# A minibinder for an Actinomycetes DUF6457 domain-containing protein

The starting design is a 66-residue minibinder that lays two helices against a largely helical surface of its target, a DUF6457 domain-containing protein from Actinomycetes.

Target sequence: MNTLDAWTTHVCHALDLDPGSLDRDLLLDLTKEVAHGVARPAAPLTAFLVGLAAGREGGGAQEVRAACEVVARLALEWSEQGLAR

Starting design: SNNDDWASPELREKIRTASFLGILIGLLIIAAKNTGDGESRRKALERISPAAKEFIRLVREIVAAD

Co-folded model of the target and the binder:
Amino acid sequence: MNTLDAWTTHVCHALDLDPGSLDRDLLLDLTKEVAHGVARPAAPLTAFLVGLAAGREGGGAQEVRAACEVVARLALEWSEQGLAR
Amino acid sequence: SNNDDWASPELREKIRTASFLGILIGLLIIAAKNTGDGESRRKALERISPAAKEFIRLVREIVAAD
């Protein structure tokens, strides 16, 4: 188990969360897209907002995935505005 | 390659760790808000507090490094 997987499992256990509700690969992809397309500090702040948004919709894995997809699209649109043609 | 060149290995790990904490804290805050009684809500928020402190610390370090 790599360091990130161990940390993720530890935190989920400590917070009484199902580790399966958070897709690790999806989060890593979102983090990269926001850091690269918007700003590096924006990635963790955006992830927090994803958590709030998904939580308002039920907080399950599907809701997290849907919120991540919205943000990924927004990050790409943001990057395209800053990268003229 | 642009796989790992958007930040140093150390900064990438901070961003990933902070991002993981961020999404979990967001989910837990809403779950606590949606809990029907104040005692359960208070307990949930107490469990979040250490993660929130670490999240804020990591974000400050990321901003300073950026």

Binder helix 1 runs along hydrophobic target residues including Leu22, Phe48 and Leu52. Helix 2 covers target Pro41, Pro44 and Leu45, while the binder's terminal loops both reach target Arg40.

All structures and binding outcomes here are computed rather than measured. Each variant is built on and compared with the incumbent, the best design so far.

## I23Q

If the binder takes on I23Q, its engagement will likely be impaired. Binder Ile23, in helix 1, rests against target Leu22, Ala47 and Val50. Glutamine keeps only Ala47 and hydrogen-bonds to the backbone of target Ser21, apparently poor compensation for the lost hydrophobic packing.

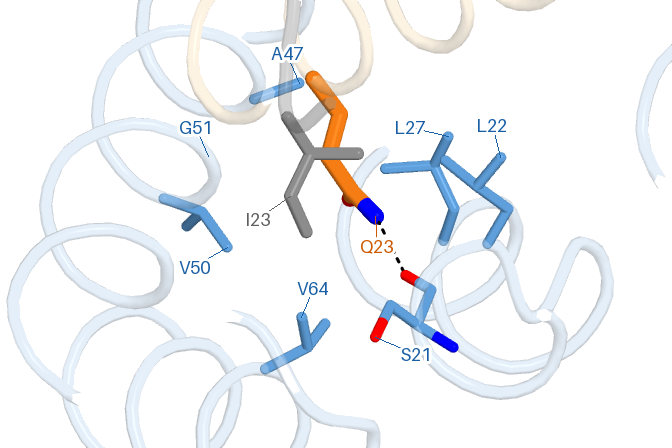
I23Q, with the old side chain gray, the new one orange, and target residues including Ser21, Leu22 and Ala47 blue. Each close-up shows one of several predicted models, with close polar atoms joined by dashes; the discussion ignores those that don't recur across predictions.

## L24K+D66L

Following L24K+D66L, the complex shows severely impaired predicted binding. Binder Leu24 fits among target Val11, Leu17 and Leu22, whereas lysine only grazes Leu22. At the binder's tail, Leu66 touches target Arg40 but cannot keep aspartate's salt bridge. Either loss could be responsible.

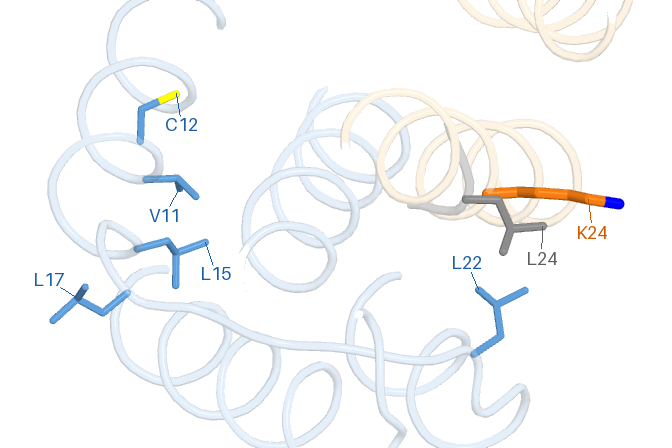
L24K beside target Val11, Leu17 and Leu22.

## G26M+I30F

For G26M+I30F, the computed call is much weaker binding. Binder Phe30 keeps isoleucine's partners, while Met26 presses on target Phe48, Gly51 and Leu52, which glycine hardly reaches. The extra bulk may keep helix 1 from seating properly, though neither replacement is isolated.

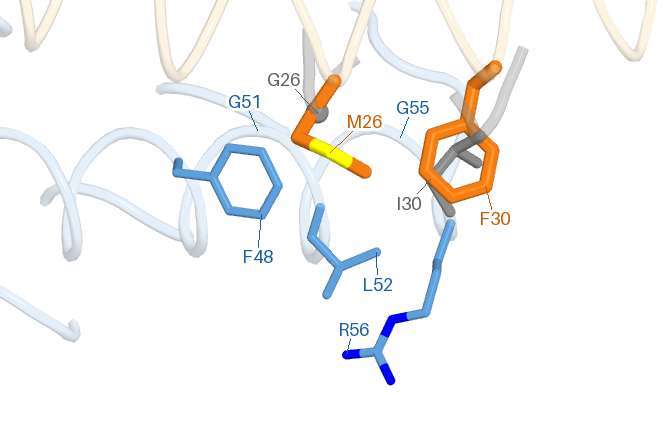
G26M+I30F against target Phe48, Gly51, Leu52, Gly55 and Arg56.

## L27V

With L27V, the binder is predicted to bind much like the incumbent. Binder Val27 loses leucine's contacts with target Ala54 and Val64 but keeps Gly51 and Gly59, adding a backbone hydrogen bond to Gly51. A smaller aliphatic group seems adequate, but is not carried forward.

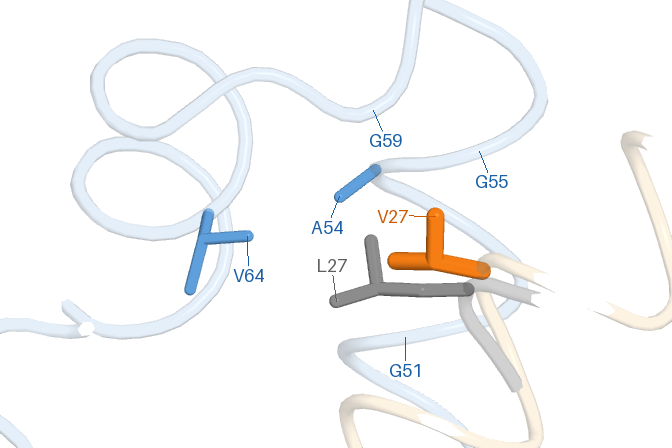
L27V near target Gly51, Ala54, Gly59 and Val64.

## E46R+R47T

Where E46R+R47T is made, modelled affinity is preserved. In binder helix 2, position 46 has no lasting target contact either way. Thr47 gives up arginine's salt bridge to target Asp16, suggesting that this pairing is dispensable. The incumbent stays.

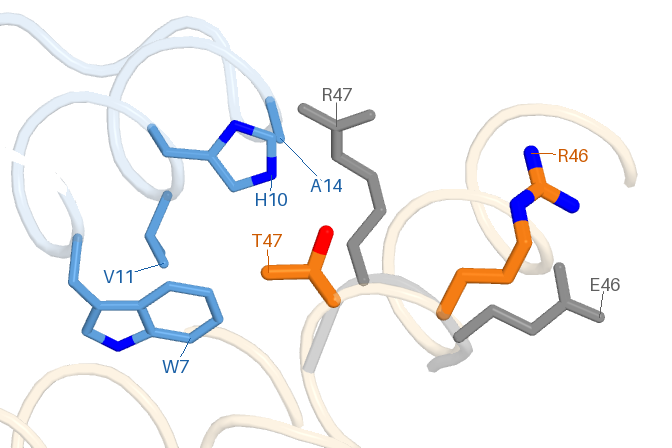
E46R+R47T near target Trp7, Val11 and Ala14, with the old binder laid onto the new pose.

## N3W+L27H

If the binder takes on N3W+L27H, engagement will likely suffer greatly. Binder Trp3 settles on target Lys32, which binder Trp6 releases. Binder His27 makes the same contacts as the tolerated valine, so these alone do not explain the drop. Its polar ring may suit the site poorly, or the loop change may be costly.

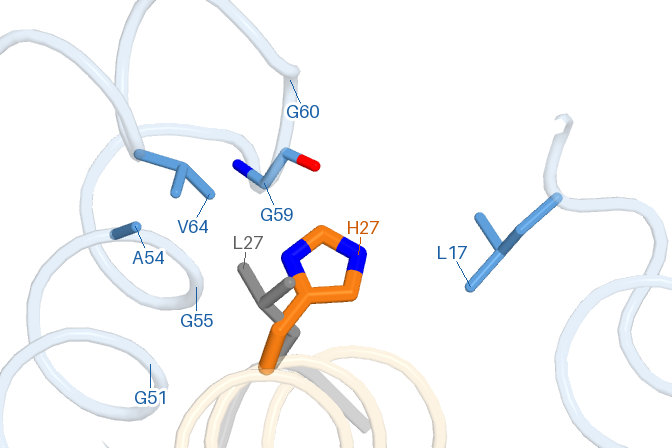
L27H near target Gly51, Ala54, Gly59 and Val64.

## I15Y+V63A

Following I15Y+V63A, computed binding is impaired. Binder Tyr15 reaches beyond target Arg40 to Thr31, Ala35, Ala43 and Pro44, but binder Trp6 and Leu11 lose Arg40. Binder Ala63 still meets target Pro41, with less surface to offer. Displaced neighbours or thinner packing could outweigh the added contacts.

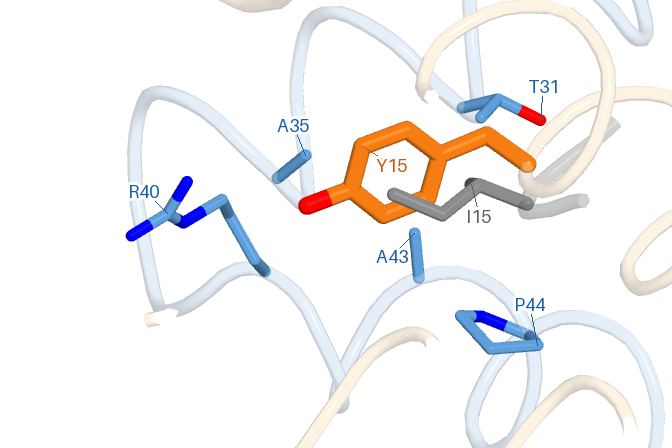
I15Y among target Thr31, Ala35, Arg40 and Pro44.

## W6Y

For W6Y, the computed call is improved binding, and this variant becomes the incumbent. In the binder's N-terminal loop, tyrosine keeps tryptophan's partners: target Lys32, Ala35, His36 and Arg40. The smaller ring may fit more comfortably, and helix 1 contacts also shift, but nothing clearly accounts for the gain.

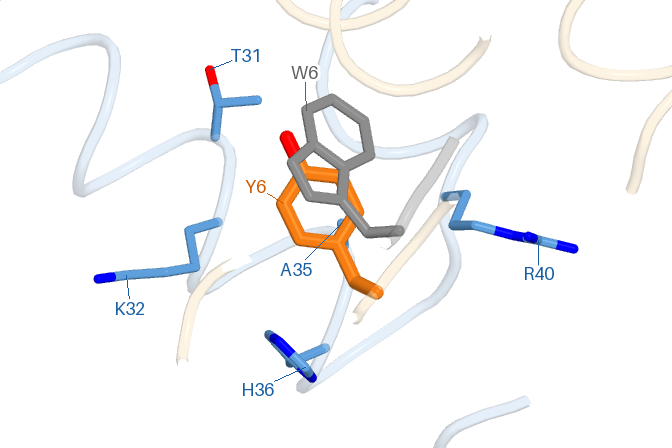
W6Y against target Lys32, Ala35, His36 and Arg40.

## Y6E+G22L

With Y6E+G22L, the binder is expected to bind far more loosely, and no reliable pose emerges. Glutamate removes the binder loop's aromatic ring. Leucine adds bulk where binder Gly22 skims target Pro44, Ala47 and Phe48, possibly forcing the helices apart.

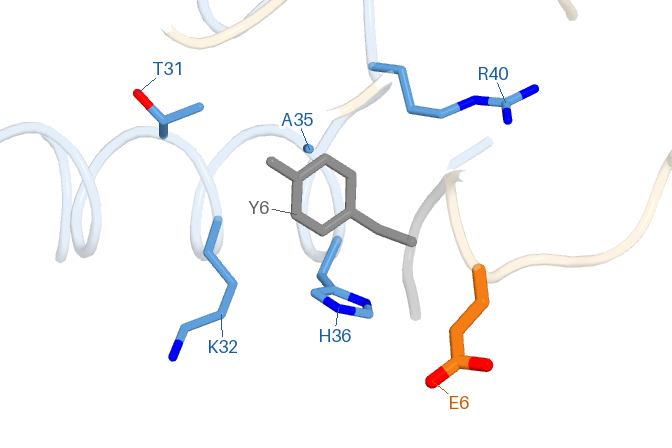
Y6E laid onto the earlier design's pose, near target Lys32, His36 and Arg40.

## G26Y

Where G26Y is made, predicted affinity falls sharply, and the binder's placement becomes uncertain. Binder Gly26 lies close to target Phe48, Gly51 and Leu52. This single replacement suggests there is no room for a large side chain, consistent with the methionine variant.

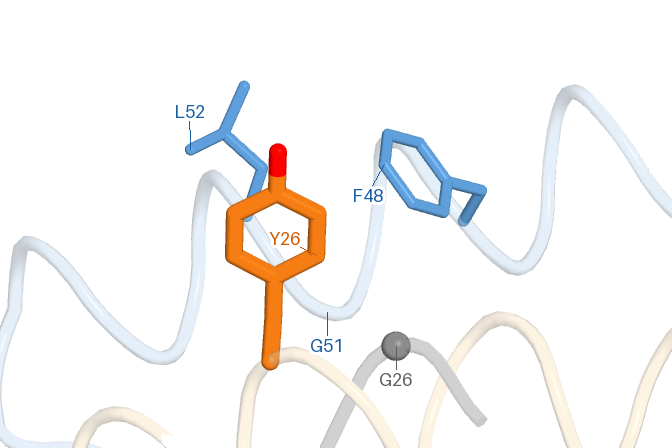
G26Y facing target Phe48, Gly51 and Leu52.

## L27H+D66Y

If the binder takes on L27H+D66Y, engagement will likely be badly impaired. There is no dependable pose to inspect. The variant removes binder Leu27 from its nonpolar site and forfeits binder Asp66's salt bridges to target Arg40 and Arg85. Histidine again accompanies a large loss, but again not alone.

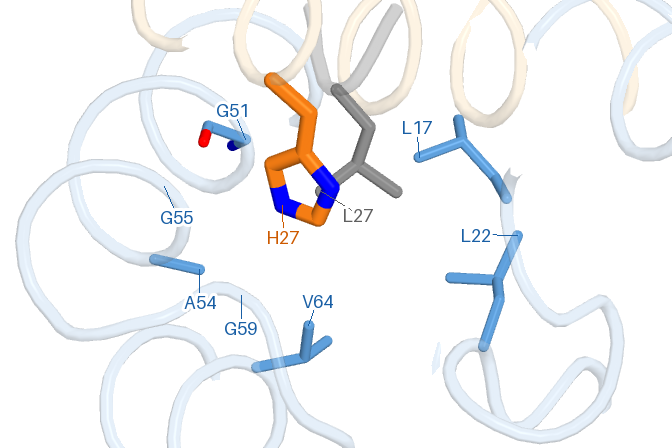
L27H near target Leu22, Gly51, Ala54 and Val64.

## T17L+S19Q

Following T17L+S19Q, modelled binding is much poorer, with no trustworthy pose. In the incumbent's helix 1, Thr17 touches target Leu4 and Ser19 hydrogen-bonds to target Thr31. Glutamine may be too long to stand in for serine, though leucine could also contribute.

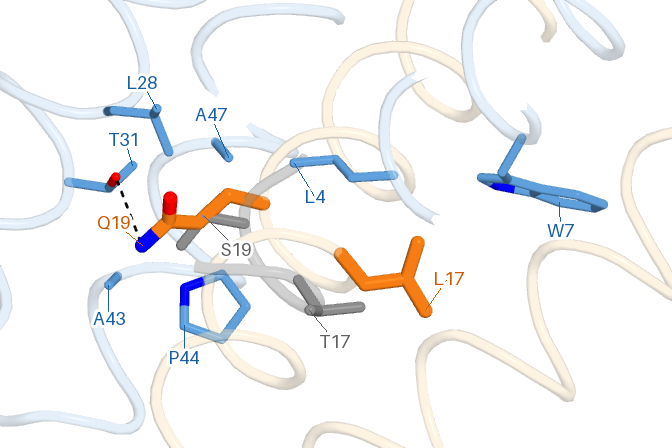
T17L+S19Q near target Leu4, Trp7, Thr31 and Ala47.

## I23L

For I23L, the computed call is unchanged binding, and the incumbent stays. Binder Leu23 keeps target Leu27, Ala47 and Val50 and trades Leu22 for Val64. Set beside glutamine, this suggests that hydrophobicity matters more here than branching.

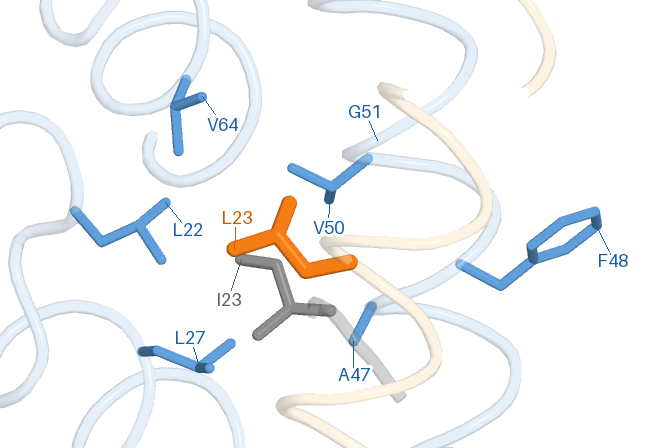
I23L among target Leu22, Leu27, Val50 and Val64.

## I23L+S40L

With I23L+S40L, the binder is predicted to bind more tightly, and both replacements join Tyr6 in the incumbent. Binder Leu23 meets target Leu22, Leu27 and Val50. In helix 2, binder Ser40 has no stable partner, whereas leucine reaches target Leu15. Since I23L alone is neutral, this new hydrophobic contact probably supplies the gain.

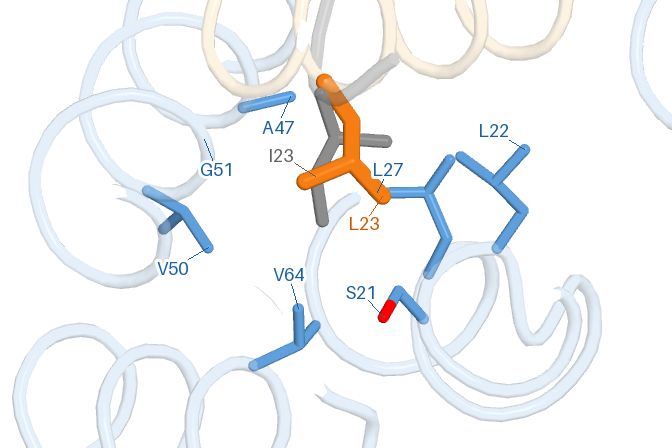
I23L beside target Leu22, Leu27 and Val50.

## L11E

Where L11E is made, expected affinity holds. Binder Leu11, early in helix 1, leans on target Arg40. Glutamate forms no lasting contact despite its complementary charge, so the position appears to contribute little. Leucine is retained.

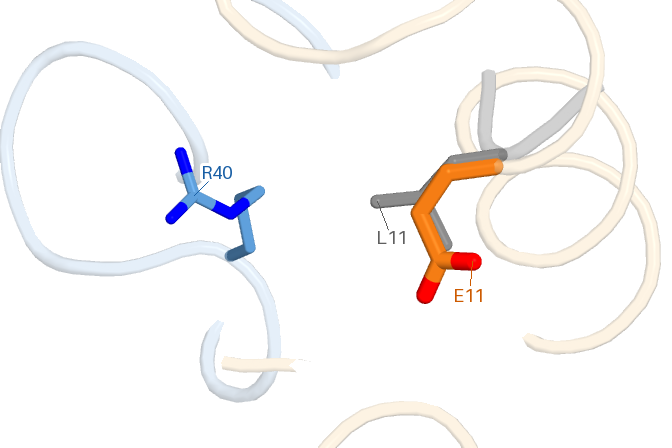
L11E beside target Arg40.

## V59A

If the binder takes on V59A, engagement will likely be preserved. Alanine loses binder Val59's contact with target Pro44, which binder Ala18 and Phe55 still cover, perhaps explaining the tolerance. The incumbent keeps valine.

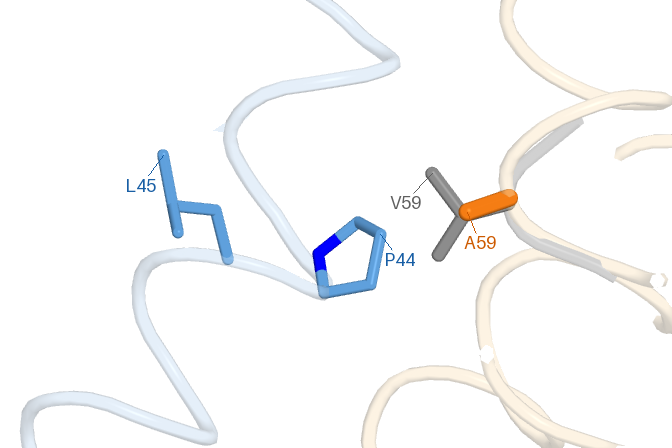
V59A opposite target Pro44 and Leu45.

## S8P+A31K

Following S8P+A31K, the complex shows improved predicted binding, and both replacements are carried forward. Binder Ala31 only brushes target Leu17, whereas lysine forms a salt bridge with target Asp16 and hydrogen-bonds to its backbone. Binder Pro8 just grazes target Arg40 but may stiffen its own loop. Lysine offers the more visible explanation, although the effects are not separated.

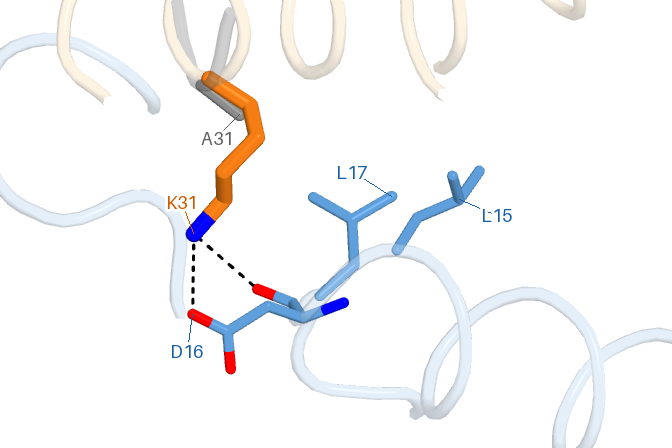
A31K beside target Leu15, Asp16 and Leu17.

## F55V+I62R

For F55V+I62R, the computed call is greatly weakened binding, without a credible pose. Binder Phe55 covers target Pro44 and Leu45, and binder Ile62 meets target Arg40 and Pro41. Valine may leave a gap, while arginine may be repelled by target Arg40.

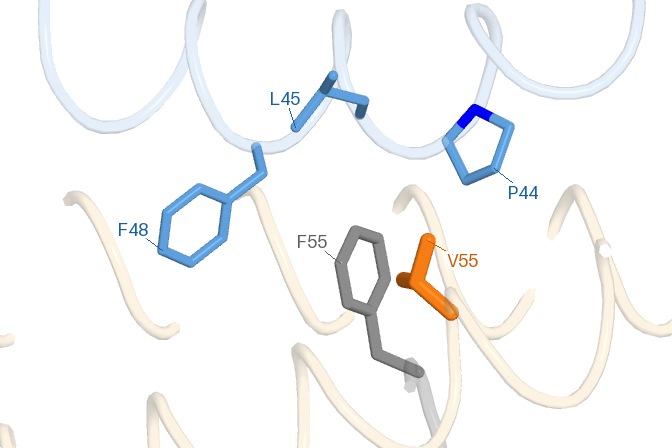
F55V near target Pro44, Leu45 and Phe48.

## P8R+G22W

With P8R+G22W, the binder is expected to bind far more loosely and cannot be placed reliably. Tryptophan probably overfills the space between binder Gly22 and target Pro44, Ala47 and Phe48, echoing the leucine variant there. Binder Arg8 also brings like charge near target Arg40, so the cause remains open.

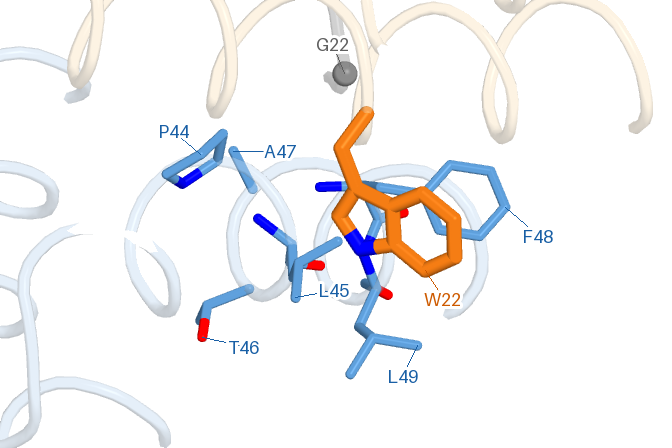
G22W laid onto the earlier design's pose, against target Pro44, Ala47 and Phe48.

## W6Y+S8P+I23L+A31K+S40L

The best design overall carries these five replacements, and its predicted binding is far better than the starting design's, with a confidently modelled interface.

Final design: SNNDDYAPPELREKIRTASFLGLLIGLLIIKAKNTGDGELRRKALERISPAAKEFIRLVREIVAAD

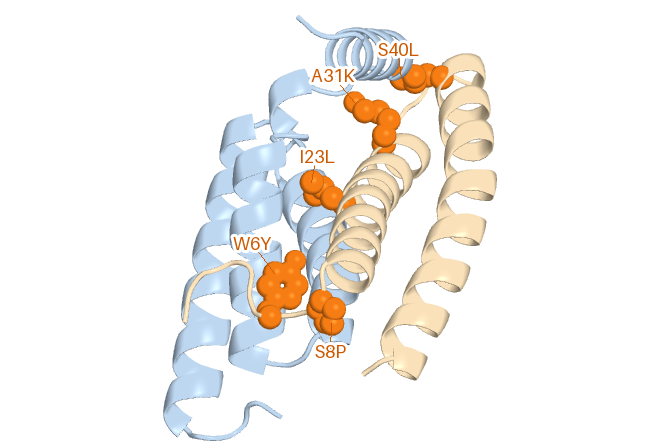
The final complex, with the target pale blue, the binder pale orange and side chains that differ from the start as orange spheres.

## What this target wants

The predictions favor a hydrophobic face on binder helix 1. Binder Phe20 and Leu23 cover target Leu22 and Leu27, while binder Ile25, Ile29 and Ile30 follow the target helix from Phe48 to Arg56. Binder position 23 accepts isoleucine or leucine, and position 27 leucine or valine. On helix 2, binder Phe55 and Ile62 cover the patch around target Pro41 and Pro44.

At the edges, the predictions prefer tyrosine to tryptophan at binder position 6. They also favor designs with binder Leu40 against target Leu15 and binder Lys31 paired with target Asp16. Binder positions 11, 46, 47 and 59 tolerate the replacements tried.

The clearest things to avoid are bulk at binder Gly26 and polar glutamine at position 23. Paired replacements argue, less directly, against enlarging binder Gly22 or Ser19, putting charged or polar groups at 24, 27 or 62, shrinking Phe55, and removing Asp66's negative charge near the target's arginines.